Shaping a nanobody for an acidic MTH865 family protein

The MTH865 family protein from Haloarchaeobius posed a problem of mixed chemistry. Its largely helical site interspersed nonpolar side chains, which gain from being buried, with charged and mostly acidic ones, which are costly to take out of water.

The target, possibly one domain of the protein, had the sequence: MDDDAVERELRAQLTAALESAEYPVADPFDLVPAIPGGPQTRFEVGEERYSAMELAVRLADYQSFPYESVDEVVDDVIAAMREEGLL

The starting nanobody was: QVQLQESGGGLVQAGGSLRLSCAASGRTFSDLLFGWFRQAPGKEREFVAAVGPNGGRKYNADSVKGRFTISRDNAKNTVSLQMNSLKPEDTAVYYCAAIDVRSSDSGDKGYWGQGTQVTVSS

Structure prediction before any mutation:
């Protein structure tokens, strides 16, 4: 699977998980706990998997709250994962 | 900045119990969301349990639901994981993790401990 396909699939997973939050979201407490599967929800990235809580910890320094939409959150998560070498 | 130190790991027989502790120092403890993770040899790190600020909502991974209980003691600045009915598949290094949930903070918002070994023998 090429890098574009991995990112596209990850965006779909993140969007589905994070669209349940009430936007705008002001902090991680409004975002991660709002995920339907909770902090244990897993996201597939190629052959790797990460829980929502693990990503929240690893990417904490890249937060730009408040977020006005799910697309804003997903864009920042994708960018942060690239900076951390997870994509 | 927050520092996390785990303790309480060890060797236990299947069916037994252990209580892990995570001492947090530095930033205001009540602003932290805590989690426990574990990693067995050759496996990916997996989520175990989490607790929100001020003793808020608690979450458990399905694999440990009903057996493990996360709790926090704001007076002692500690988070605990009570592990009951332990199974060999619970053998792993257990890590404490924390997120600062205040949006106004600097870039240091995610923290990990060093890990503590739990070994469950049959």
């Amino acid at each position: 699977m090429d890098d574009d396909a991995v990112e596209r699939e990850l965006r779909a997973q993140l969007t589905a998980a994070l669209e349940s939050a009430e936007y705008p979201v002001a902090d991680p407490f409004d975002l991660v706990p709002a995920i339907p599967g909770g902090p244990q929800t897993r996201f597939e990235v190629g052959e790797e998997r990460y829980s929502a809580m693990e990503l929240a910890v690893r990417l904490a320094d890249y937060q730009s709250f408040p977020y006005e939409s799910v697309d804003e959150v997903v864009d920042d998560v994708i960018a942060a994962m690239r900076e951390e070498g997870l994509l | 900045q927050v520092q996390l130190q785990e303790s309480g790991g060890g060797l236990v027989q299947a069916g037994g119990s252990l209580r892990l502790s995570c001492a947090a120092s530095g930033r205001t403890f009540s602003d932290l969301l805590f989690g426990w993770f574990r990693q067995a040899p050759g496996k990916e790190r997996e989520f175990v349990a989490a607790v929100g600020p001020n003793g808020g909502r608690k979450y458990n991974a399905d694999s440990v639901k009903g057996r493990f209980t996360i709790s926090r003691d704001n007076a002692k600045n500690t988070v605990s994981l009570q592990m009951n009915s332990l199974k060999p598949e619970d053998t792993a290094v257990y890590y404490c993790a924390a997120i600062d949930v205040r949006s106004s903070d600097s870039g240091d918002k995610g923290y990990w401990g060093q890990g503590t070994q739990v070994t469950v023998s049959s």

Residues were numbered sequentially along each chain, not by an antibody convention. All structures and binding outcomes described here came from computation, and none was measured.

The first round made G110P in the binder's CDR3, and predicted binding was reduced. The model could not place the nanobody reliably with either residue, so contacts offered no explanation. Proline may have restricted a backbone that needed glycine's freedom.

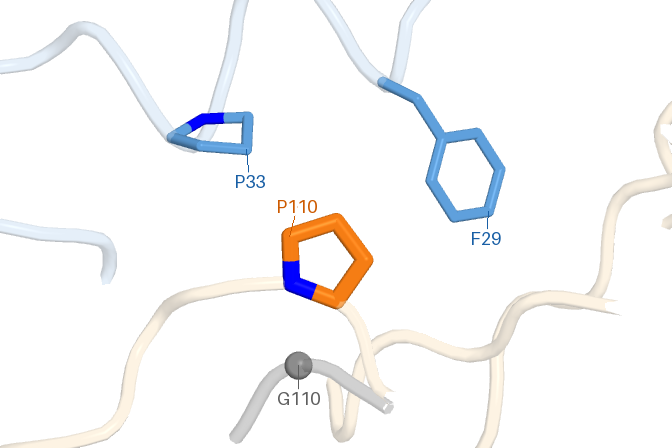
G110P is shown near target Phe29 and Pro33, with the old binder laid onto the new pose, the old side chain gray, the new one orange and target residues blue. The close-ups each come from a single predicted structure, whose polar contacts are dashed; only those that persist from model to model count as bonds in the text.

L33F, in CDR1 of the starting design, left predicted binding about the same. Exchanging leucine for an aromatic ring did not settle how the nanobody sat, and leucine stayed.

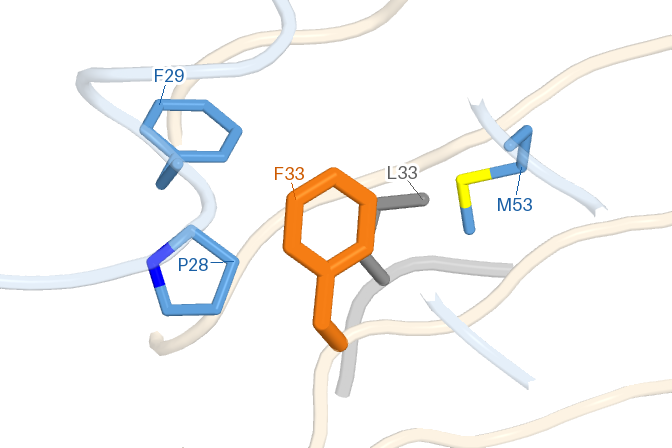
L33F is shown with target Pro28, Phe29 and Met53.

With G110V in CDR3, the nanobody was less likely to bind, by the model, and glycine was retained. The placement remained uncertain, but branched valine, like proline, adds bulk and limits backbone angles, either of which might have mattered.

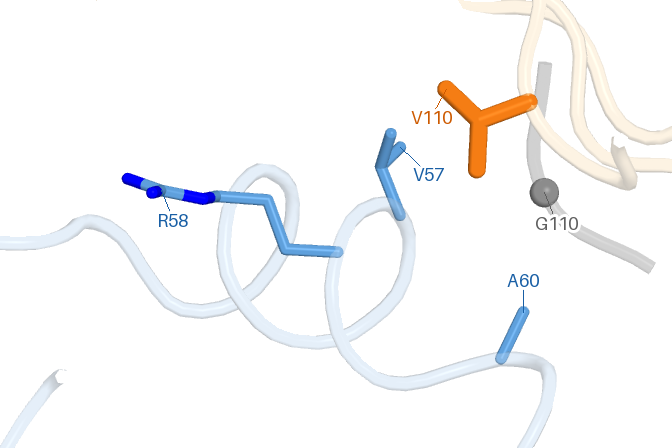
G110V appears beside target Val57, Arg58 and Ala60.

The CDR1 replacement L33M made no appreciable difference to the modelled interaction. Flexible methionine gave no more definite a binding arrangement than leucine, so the starting sequence remained the best design so far.

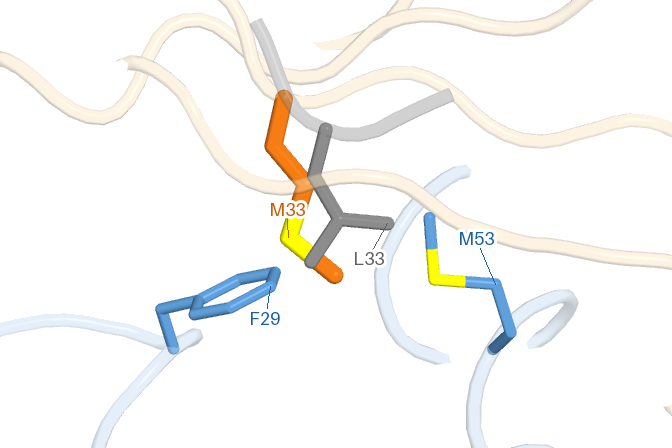
L33M is shown with target Phe29 and Met53.

D105G, in CDR3, greatly improved predicted binding and was carried forward. The nanobody now took a defined position, although its Gly105 made no lasting contact with the target. The benefit was therefore probably indirect: removing a carboxylate may have eased repulsion from the acidic target, or glycine may have allowed a more suitable loop shape.

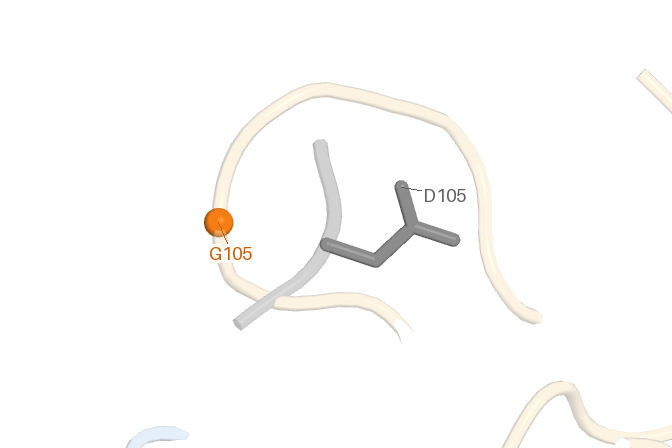
D105G is shown with the old binder laid onto the new pose and no target residue close enough to draw.

On this new background, L33A made the modelled interaction much weaker and was discarded. The binder's Leu33 had rested against target Phe29 and Met53, whereas alanine reached only Phe29. Elsewhere, binder Glu44 lost its contact with target Arg49. A methyl group was probably too small to fill this nonpolar space.

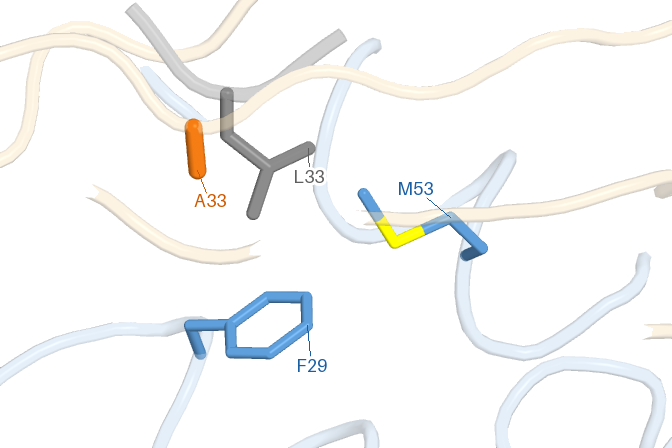
L33A appears beside target Phe29 and Met53.

L33I made the nanobody more likely to bind, by the model, and gave the best design so far. Isoleucine kept the contact with target Phe29 and traded Met53 for Pro28, while binder Val101 came against target Asp27. Reaching Met53 from this position thus seemed less important than supplying enough nonpolar bulk in a suitable shape.

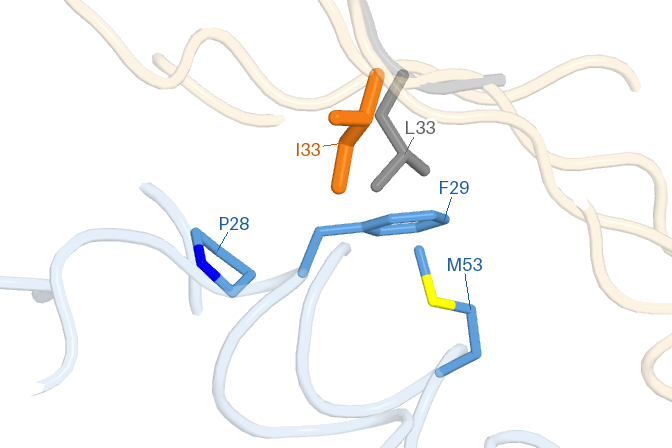
L33I is shown with target Pro28, Phe29 and Met53.

The next round combined R57E+Y59H+G107K across CDR2 and CDR3, and predicted binding fell sharply. Binder Arg57 had lain against target Phe29, hydrogen-bonded to its backbone and formed a salt bridge with Asp30. Binder Tyr59 had covered target Phe29, Pro33 and Pro39, while Gly107 only grazed target Asp61. The variant could not be placed reliably and was dropped. Putting glutamate near Asp30 was a plausible cause, but the three effects were not separated.

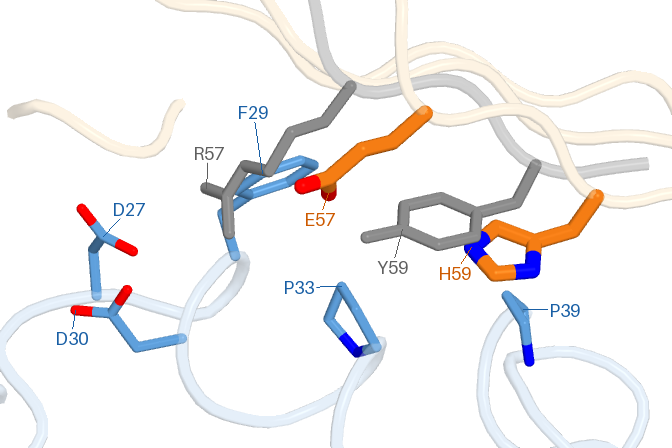
R57E+Y59H is shown with target Asp27, Phe29, Asp30, Pro33 and Pro39.

G107P weakened the modelled interaction and was not kept. Glycine and proline at this CDR3 position both merely brushed target Asp61, so the contacts did not explain the loss.

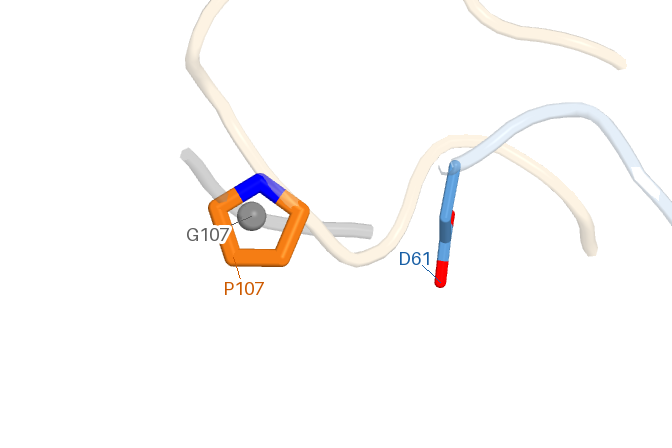
G107P appears beside target Asp61.

With P53R+G107P+D108N, predicted binding improved, and all three replacements were carried forward. In CDR2, Pro53 had lacked a steady partner, whereas Arg53 formed a salt bridge with target Asp27. In CDR3, Asp108 had sat near the like charge of target Asp61; neutral Asn108 instead rested on target Ala60 and made backbone-to-backbone hydrogen bonds with Ala60 and Gln63. Binder Pro107 lightly touched target Ala60, Asp61, Gln63 and Ser64.

The wider interface also shifted. Binder Arg45 gained a salt bridge with target Glu54, Ala50 met target Met53, and Gly105 hydrogen-bonded backbone to backbone with target Phe65. Binder Val101 left target Asp27, and Lys109 lost its contact with target Ala60 and its backbone hydrogen bond to Asp61. Better charge matching probably helped, since G107P alone had been unfavorable, but no single replacement could be credited.

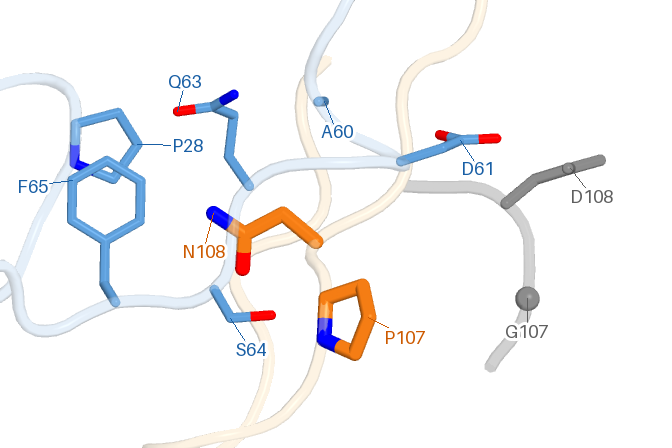
G107P+D108N is shown with target Pro28, Ala60, Asp61, Gln63, Ser64 and Phe65, with the old binder laid onto the new pose.

S104P left predicted binding essentially unchanged and was not adopted. Both residues only skimmed target Phe65 and Pro66, suggesting a peripheral CDR3 position that tolerated stiffening. Added packing between binder Arg45 and target Glu54 brought no evident benefit.

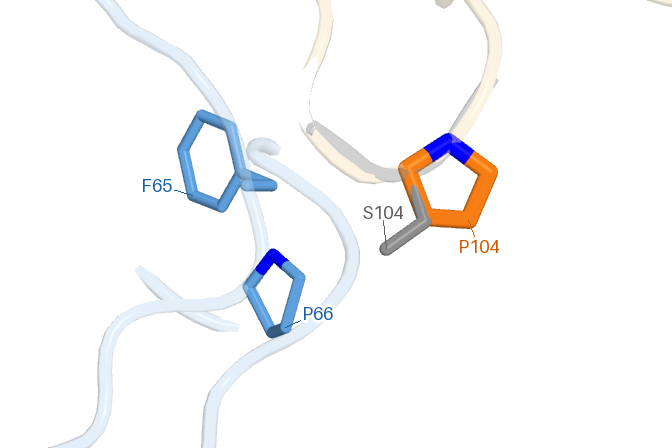
S104P appears beside target Phe65 and Pro66.

R53A+S104G+S106R was less likely to bind, by the model, than the best design so far. Binder Ala53 lost the salt bridge to target Asp27, and Gly104 lost serine's marginal contacts. Arg106 still brushed target Gln63 and Ser64 but no longer Phe65, while the backbone hydrogen bond of binder Gly105 moved from target Phe65 to Ser64. The missing salt bridge offered a likely explanation, although the CDR3 replacements could also have contributed.

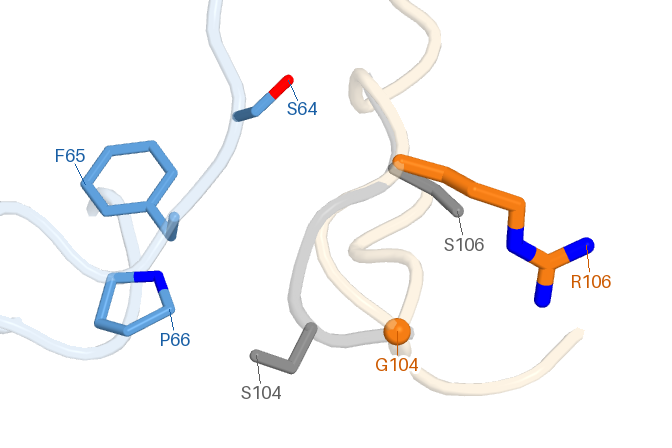
S104G+S106R is shown with target Ser64, Phe65 and Pro66.

After G110N, the modelled interaction became far weaker, and glycine stayed. The backbone of binder Gly110 had hydrogen-bonded to target Asp61; with asparagine, no dependable arrangement emerged. Together with proline and valine, this suggested a need for glycine's small size or unusual backbone angles.

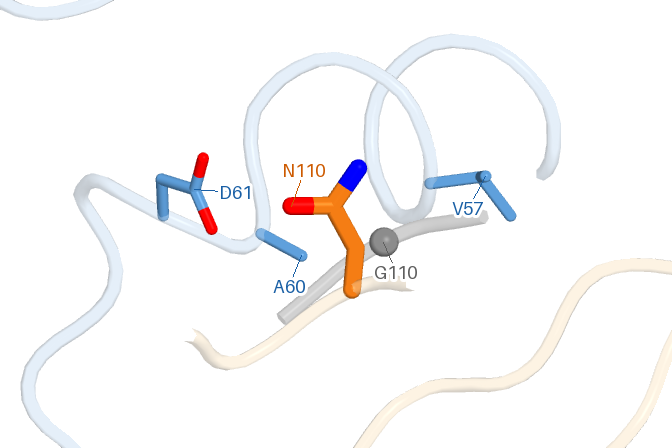
G110N appears beside target Val57, Ala60 and Asp61.

A50Y, in CDR2, greatly reduced predicted binding and was set aside. Alanine had fitted against target Phe29 and Met53, whereas tyrosine met Pro39 and Met53. Although binder Arg45 gained packing against target Glu54, Arg57 lost its salt bridge with target Asp30, Tyr59 left target Phe29, and Ile99 left target Ala60. These scattered losses suggested that the large ring had wedged the surfaces out of alignment.

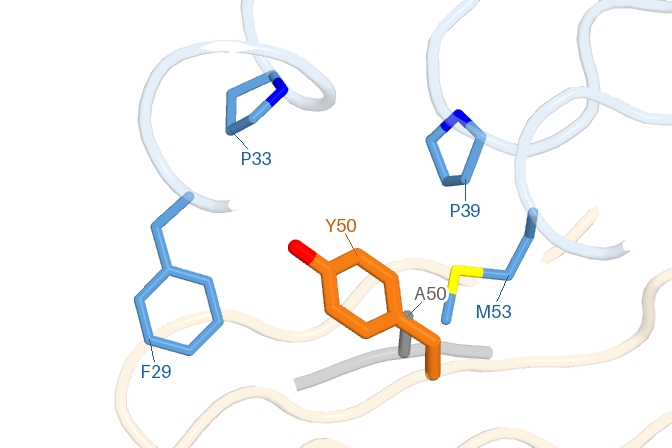
A50Y is shown with target Phe29, Pro33, Pro39 and Met53.

Y59R, also in CDR2, made binding much less likely in the model and was rejected. Tyrosine had lain against target Phe29, Val32 and Pro39, and with arginine the nanobody's position became uncertain. A positive charge was apparently a poor substitute for a ring on this nonpolar patch, even on an acidic protein.

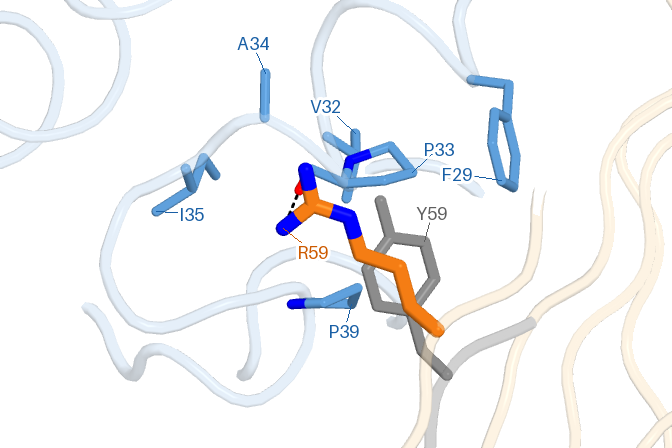
Y59R appears with target Phe29, Val32, Pro33, Ala34, Ile35 and Pro39.

A50G+R57K+N108D weakened the modelled interaction severely, leaving no reliable placement. Glycine removed the methyl group that had met target Phe29 and Met53. Lysine kept the charge but not the flat guanidinium of Arg57, which had engaged target Phe29 and Asp30. Aspartate restored a negative charge where Asn108 had bonded to the target backbone at Ala60 and Gln63. Any of these could have contributed.

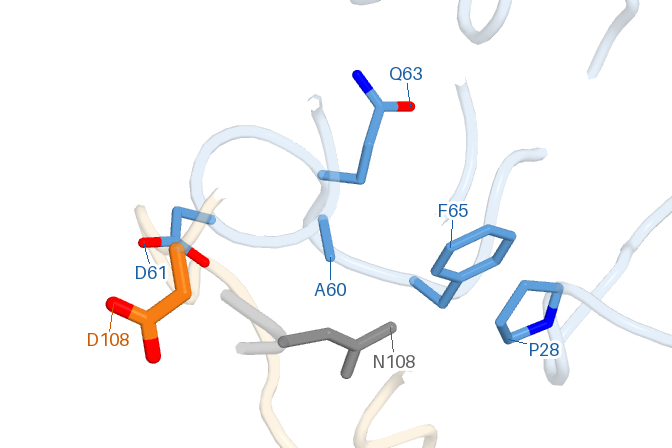
N108D is shown with target Pro28, Ala60, Asp61, Gln63 and Phe65, with the variant laid onto the earlier design's pose.

The best design overall came from the tenth round and carried L33I+P53R+D105G+G107P+D108N. It had a confidently modelled interface and far better predicted binding than the start.

Its sequence was: QVQLQESGGGLVQAGGSLRLSCAASGRTFSDLIFGWFRQAPGKEREFVAAVGRNGGRKYNADSVKGRFTISRDNAKNTVSLQMNSLKPEDTAVYYCAAIDVRSSGSPNKGYWGQGTQVTVSS

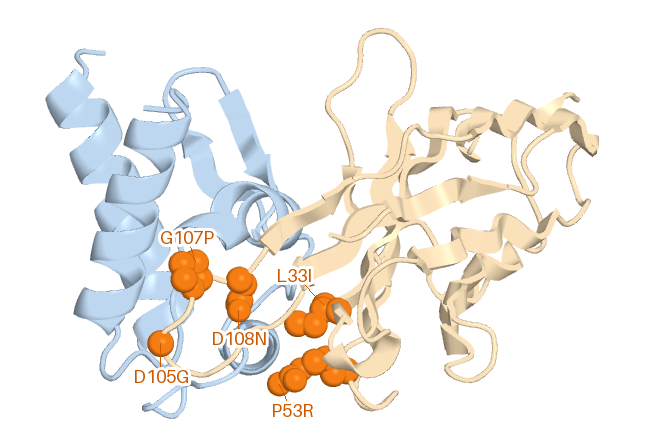
The whole final complex is shown with the target pale blue, the binder pale orange and side chains that differ from the start as orange spheres.

The predictions favored a closely fitted nonpolar center around target Phe29, with branched Ile33, small Ala50 and aromatic Tyr59 on the binder. Beside it, they favored binder Arg53 and Arg57 opposite target Asp27 and Asp30. In CDR3 they favored glycine at 105 and 110 and, less certainly, neutral Asn108, all hydrogen-bonding through the backbone to the target stretch from Ala60 to Phe65. Untested binder positions completed the modelled interface: Phe37, Phe47, Ile99 and Trp112 covered the target helix around Met53 and Val57, Glu44 paired with target Arg42 and Arg49, and Arg45 with target Glu54. The predictions argued against shrinking binder position 33 to alanine, crowding 50, exchanging the ring at 59 for a charge or replacing Gly110, and against acidic side chains at 105 and probably at 57 and 108.